User: What surface does the binder cover on this target, a DUF1844 domain-containing protein from Desulfurella?

Target: MTFEEFILSVAGGAYVQLGIVEDPFDNTKKIDLDMAKASIELLEMLKEKTKNNLTKDEQDLIDSIIYDLNEKYNEKQNKQVRQ

Starting minibinder: SLAELAEELDEAYRELVKEVSKKPEYIGEVIEPVVLYDHIQTGLPIFAVGKKLAAAGLLSEEEKKELEELEKQLEEDAKEAIAEIKKLIEMLKQ

Predicted complex (target, then binder):
């Protein structure tokens, strides 16, 4: 298991918890913002702990994942607030 | 066979991860195969243990049937994942 494979696996879980990808166990979309936030915080912690130790590709990938997940999280959170 | 599909899937997945790492702006395009791959990876060891239990005579006829159904589901999921991954690799290499 490489670093890229690991962070993609964590991201996949977050995308499922944001309701963007179906849960493969029951083929439903569900939103769990607390679990999604926990996954994003894990990725941010990994980024900090690996600071100055990643290849360019590894750094670009984790940065892109965190950026996209935060955007999606904010979109889902804003929809709940307007309700 | 499932073993051959699992090996092909692992090879394709490693290549997909390599290609998307070079073009991380495409992360949204590859996330569904990532989720499917992880799902398959949770099922493969369950199947492997089930095969050992069957060989030891420890499964009922109903449990053997459930094991056969798991095998078919894993093969179907692996075929789907391989097809999607190869299509995405082609897109990413353009």

Expert: It covers a helical face, including target L8, G12, Y15, V16, L61 and I65, and the loop bearing target V21, P24 and F25. Every structure and every effect of a swap here is computed, not measured.

User: Would the binder with R to I at position 14 and V to S at 35 be preferred over the start? R14 grazes target E5; V35 nestles against target G12, V16, V21 and P24.

Expert: No, the start is predicted to bind far better. The mutant finds no reliable pose. Serine may be too small and polar for that greasy hollow, though the swaps are not separated.

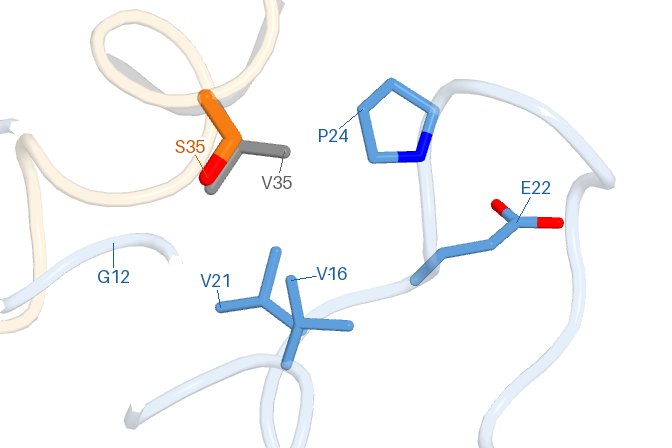
V to S at binder position 35 near target G12, V16, V21 and P24, with the old side chain gray, the new orange and the target blue. These views use one predicted model apiece and draw its polar contacts as dashes; the text counts only contacts that most of the models share.

User: Is binding worse or better with K to L at 22, I to Q at 31 and V to S at 35? K22 skims target D57, I31 lies against target G12 and Y15, and V35 occupies its hollow.

Expert: Far worse, by prediction, again without a dependable pose. Making neighboring nonpolar contacts polar is a plausible cause.

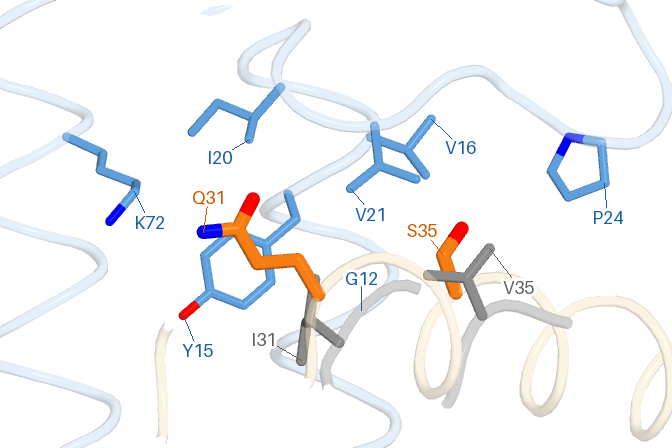
V to S at 35 and I to Q at 31, near target G12, Y15 and V16.

User: In which direction do Y to H at 13, P to F at 24 and V to I at 34 push binding? Y13 brushes target E5 and L8, binder P24 rests on target D60, L61 and S64, and V34 meets target L8.

Expert: Downward, in the model. H13 meets target E5 and I34 keeps L8, but F24 loses target L61 and binder I27 leaves L8. The bulky ring may shift the binder's loop.

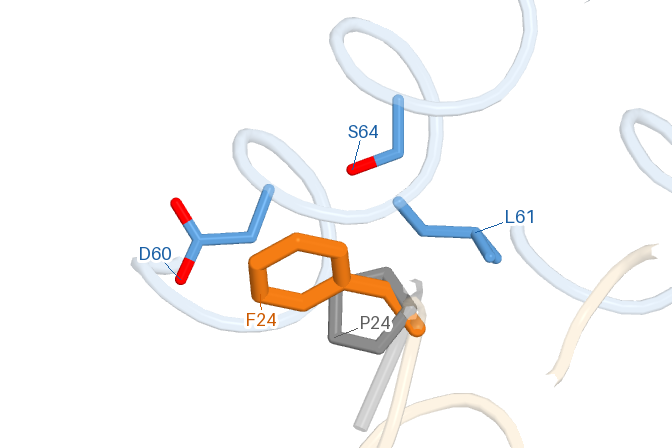
P to F at 24, beside target D60, L61 and S64.

User: Would S to P at 21 with I to N at 27 be preferred? S21 lightly touches target E4, D57 and L61; I27 contacts target L8, I65 and D68.

Expert: No, the incumbent is expected to bind far better, and the mutant's placement is uncertain. Proline could distort the first helix's end, and asparagine suits greasy neighbors poorly.

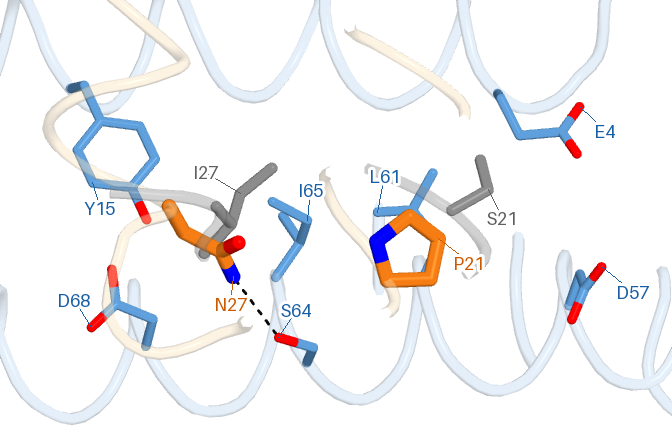
I to N at 27 and S to P at 21, near target E4, L61, I65 and D68.

User: Worse or better with V to Q at 20 and V to L at 35? V20 grazes target L8 and L61; V35 sits over target G12 and V16.

Expert: Predicted binding is far worse, with no convincing pose. Leucine is still nonpolar, so shape may matter at 35, unless the glutamine is responsible.

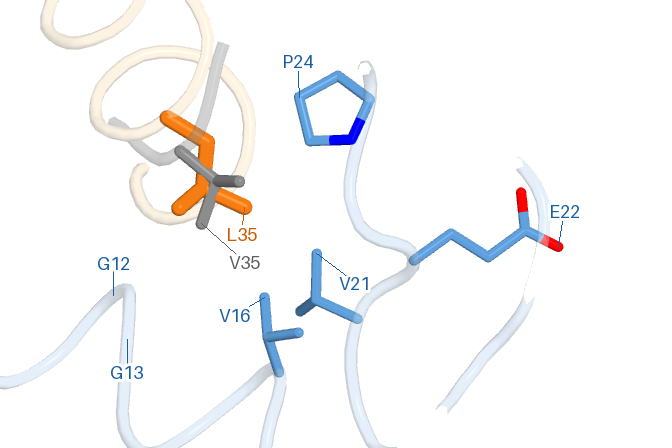
V to L at 35, near target G12, V16, V21 and P24.

User: Which way does H to Q at 39 push binding? H39 leans on target P24 and F25.

Expert: Downward, as computed. Q39 keeps target P24 and hydrogen-bonds to its backbone, but loses F25. Since this swap comes alone, it suggests that ring-to-ring contact is worth more than the new bond.

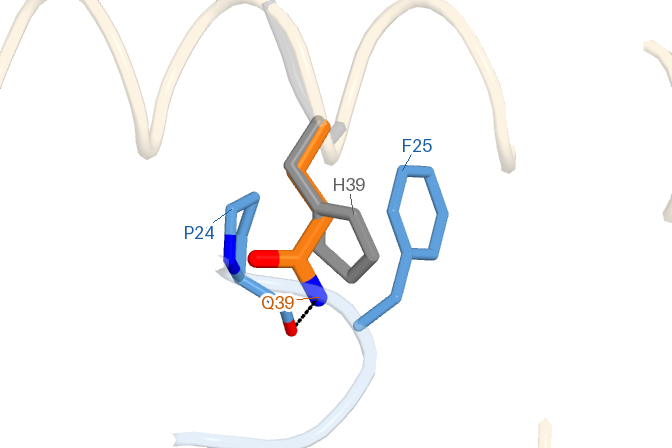
H to Q at 39, beside target P24 and F25.

User: Would V to M at 20 with D to Q at 38 be preferred? V20 skims target L8 and L61; D38 hydrogen-bonds to target S9.

Expert: No, predictions strongly favor the incumbent. M20 presses closer to both leucines, but Q38 touches target S9 without bonding and binder I27 loses target L8. Either loss could contribute.

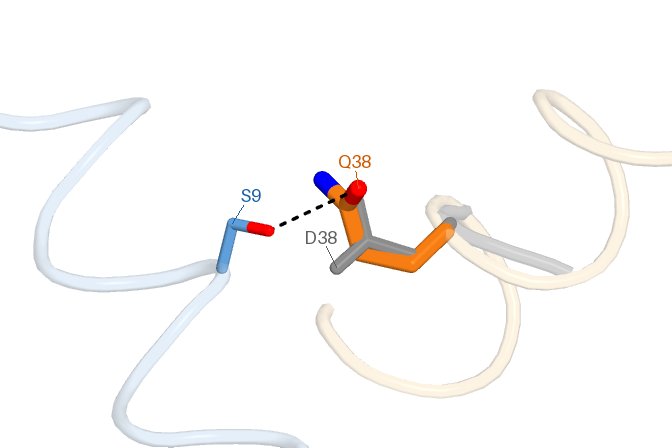
D to Q at 38, beside target S9.

User: Worse or better with V to Y at 20, P to H at 24 and E to F at 32? V20 brushes target L8 and L61, binder P24 covers target D60, L61 and S64, and E32 meets target V21.

Expert: Worse, in the model. Y20 engages both leucines, F32 keeps target V21, and H24 bonds to the target L61 backbone but loses S64. Binder I27 trades target L8 for Y15, perhaps crowded by the new rings.

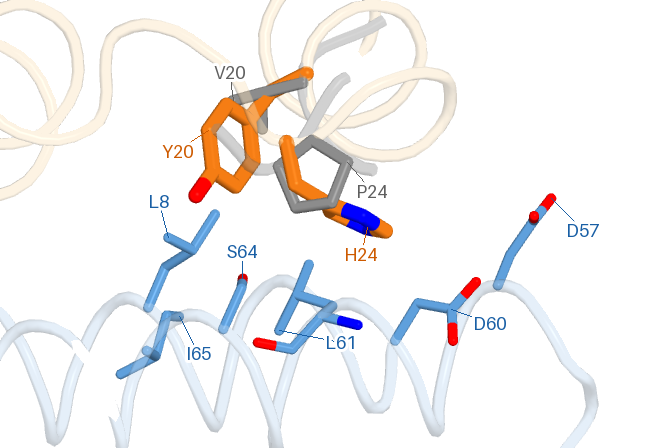
P to H at 24 and V to Y at 20, near target L8, D60, L61 and S64.

User: Where do V to I at 34, V to T at 35 and L to I at 74 send binding? V34 touches target L8, V35 fills the hollow, and L74 has no lasting contact.

Expert: Sharply downward, by prediction. I34 keeps target L8 and I74 stays clear, while T35 loses target V21 and P24. Threonine is shaped like valine, so its hydroxyl may be the problem.

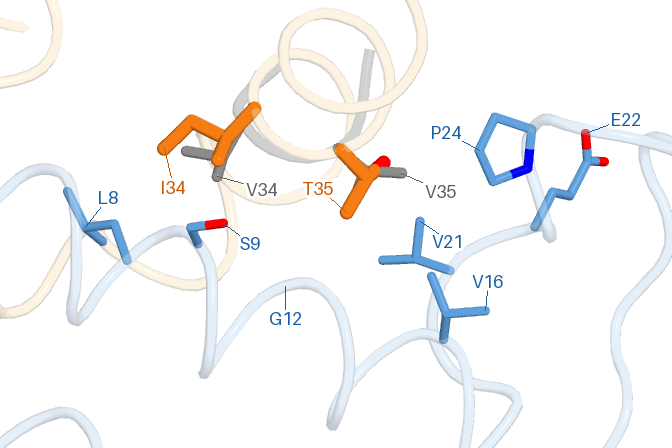
V to T at 35 and V to I at 34, near target L8, G12, V16 and V21.

User: Would V to K at 49 be preferred? V49 has no regular contact with the target.

Expert: Yes, it is predicted to bind better, and becomes the incumbent. K49 makes no steady contact either, so contacts do not explain the gain. Added positive charge might suit this acidic target.

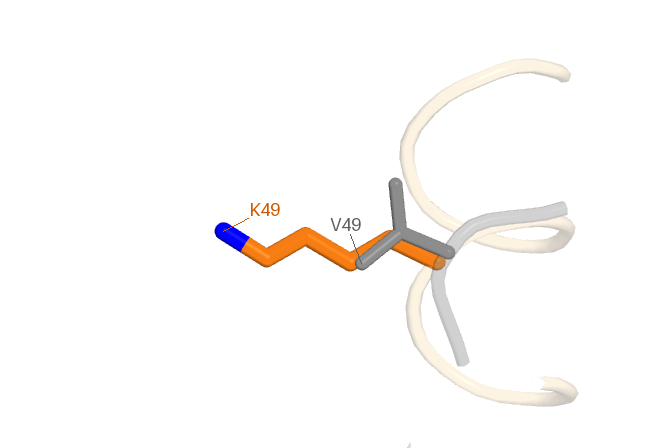
V to K at 49, with no target residue close enough to draw.

User: Worse or better with I to G at 27 and H to I at 39? I27 contacts target L8, I65 and D68; H39 meets target P24 and F25.

Expert: Computed binding is worse. G27 only skims the surface and I39 loses target F25. Binder V30 reaches target L8, but V17 leaves it. Glycine probably leaves a gap, and 39 again lacks a ring.

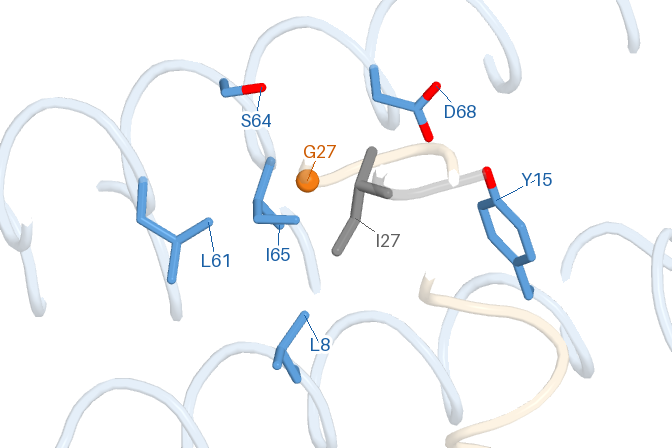
I to G at 27, near target L8, Y15, I65 and D68.

User: In which direction do P to F at 24 and H to Q at 39 push it? Binder P24 rests on target D60, L61 and S64, and H39 on target P24 and F25.

Expert: Far downward, in the model. F24 loses target L61 and Q39 loses target F25, so opposite ends of the interface probably loosen together.

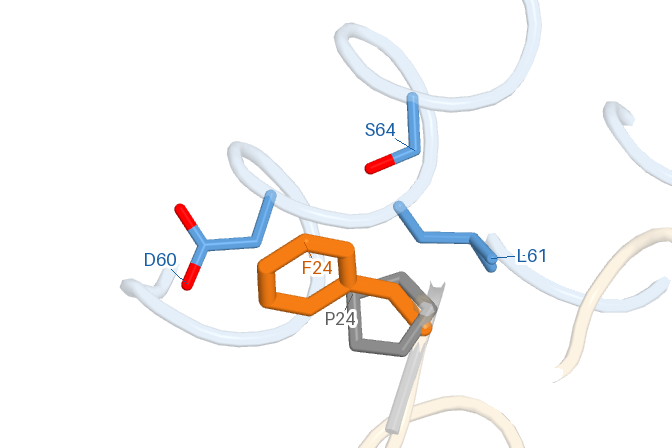
P to F at 24, near target D60, L61 and S64.

User: Would V to I at 20 with I to L at 27 be preferred? V20 grazes target L8 and L61; I27 touches target L8, I65 and D68.

Expert: Yes, it is expected to bind better, and both swaps carry forward. I20 still touches lightly, and L27 keeps only target I65. Both remain nonpolar, but the contacts do not account for the improvement.

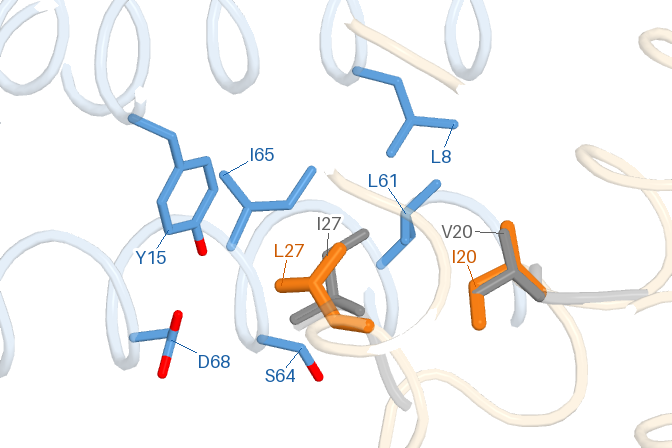
I to L at 27 and V to I at 20, near target L8, L61 and I65.

User: Worse or better with P to A at 33, L to F at 36 and L to K at 53? None holds a steady target contact.

Expert: Better, by prediction, making this the incumbent. The new residues stay off the target, yet binder I31 gains contact with target A11 and G12, and binder P24 with target S64. Removing a proline may regularize the second helix, though no swap is isolated.

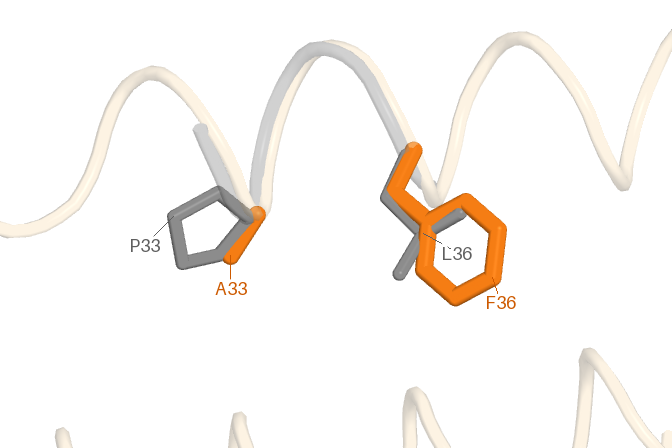
P to A at 33 and L to F at 36, with no target residue near enough to show.

User: Which way do Y to I at 13, I to A at 31 and D to S at 38 move binding? Y13 brushes target E5 and L8, I31 covers target A11, G12 and Y15, and D38 bonds to target S9.

Expert: Steeply downward, as computed. I13 meets target L8 and S38 retains the bond, but A31 keeps only target Y15, and binder P24 loses target D60 and L61. Alanine is probably too short to reach the helix surface.

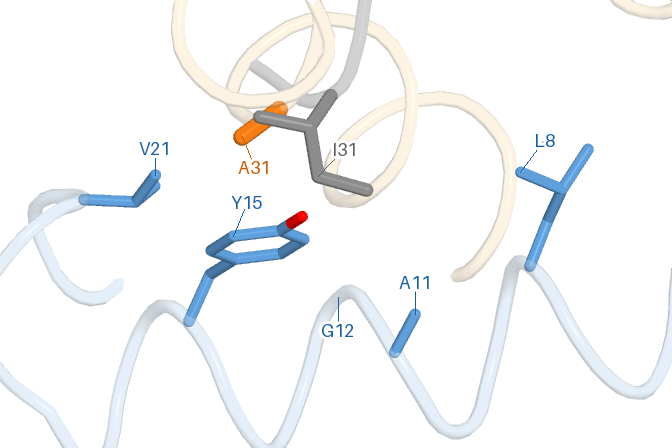
I to A at 31, near target A11, G12 and Y15.

User: Would V to A at 35 with D to N at 38 be preferred? V35 fills the hollow over target G12; D38 bonds to target S9.

Expert: No, the incumbent is predicted to bind far better. N38 bonds to both the side chain and backbone of target S9, but A35 hardly reaches its neighbors. An underfilled hollow is a likely cause, and the lost charge may contribute.

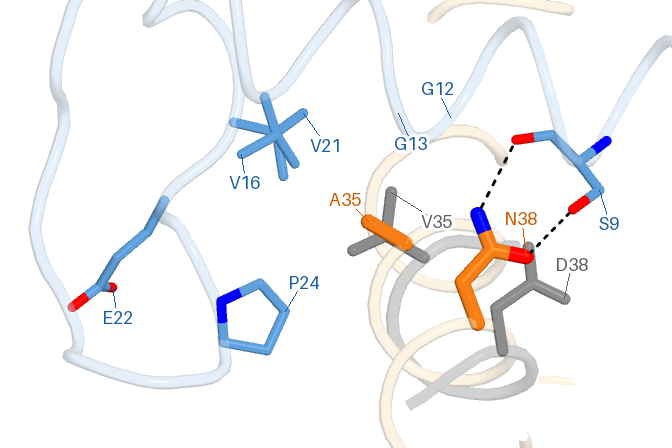
V to A at 35 and D to N at 38, near target S9, G12, V16 and V21.

User: Worse or better with I to L at 20, E to K at 32 and D to A at 38? I20 skims target L8 and L61, E32 meets target V21, and D38 bonds to target S9.

Expert: Worse, in the model. L20 sits closer to both leucines, K32 loosens from target V21, and A38 lets go of target S9. Those losses may outweigh the closer fit.

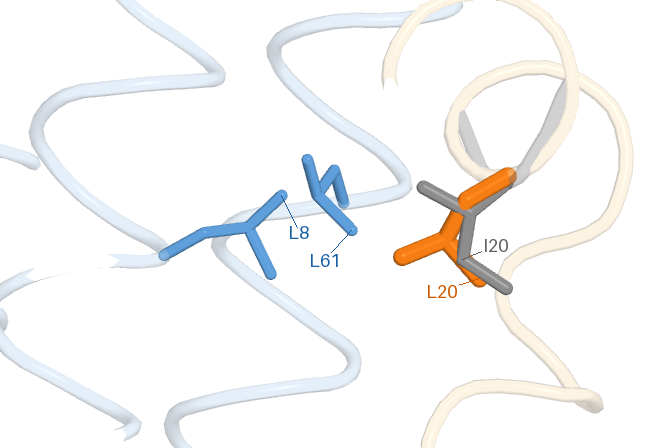
I to L at 20, beside target L8 and L61.

User: In which direction do R to T at 14, V to K at 35 and T to I at 42 push binding? R14 grazes target E5, V35 fills the hollow, and T42 brushes target F25.

Expert: Far downward, by prediction. T14 still grazes target E5, I42 loses contact, and K35 loses target V21. A long, charged side chain probably suits this nonpolar hollow badly.

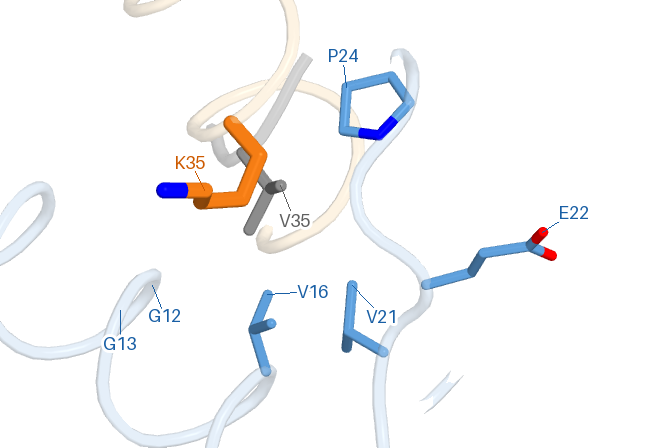
V to K at 35, near target G12, V16, V21 and P24.

User: Which design comes out best?

Expert: The one carrying I20, L27, A33, F36, K49 and K53. It is predicted to bind far better than the start, with a confidently modelled interface.

Final sequence: SLAELAEELDEAYRELVKEISKKPEYLGEVIEAVVFYDHIQTGLPIFAKGKKKAAAGLLSEEEKKELEELEKQLEEDAKEAIAEIKKLIEMLKQ

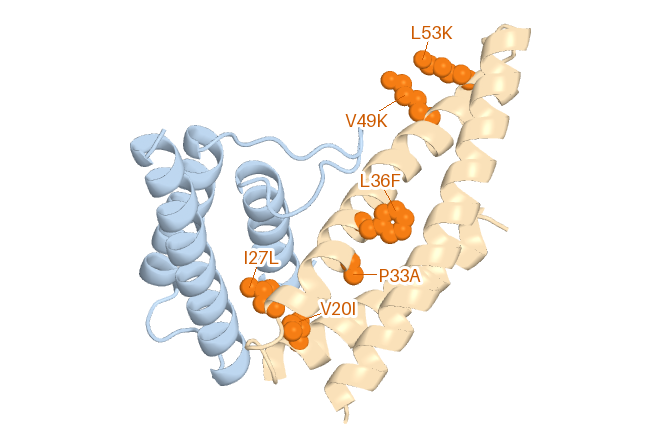
The final complex, target pale blue and binder pale orange, with changed side chains as orange spheres.

User: What does this target want from a binder?

Expert: The predictions favor a snug nonpolar center: valine at 35 over target G12 and V16, isoleucine at 31 against target A11, G12 and Y15, and leucine at 27 against target Y15 and I65. Binder V17 and V34 cover target L8. Around these, they favor compact proline at 24, aspartate at 38 for target S9, and histidine at 39 for target P24 and F25.

They disfavor shrinking the central side chains or making them polar, large rings at 24, and extra hydrogen bonds gained at the expense of packing. Every mutant replacing binder V35 fares far worse, though always alongside other swaps. The predicted gains come from conservative swaps at the interface and from changes outside it.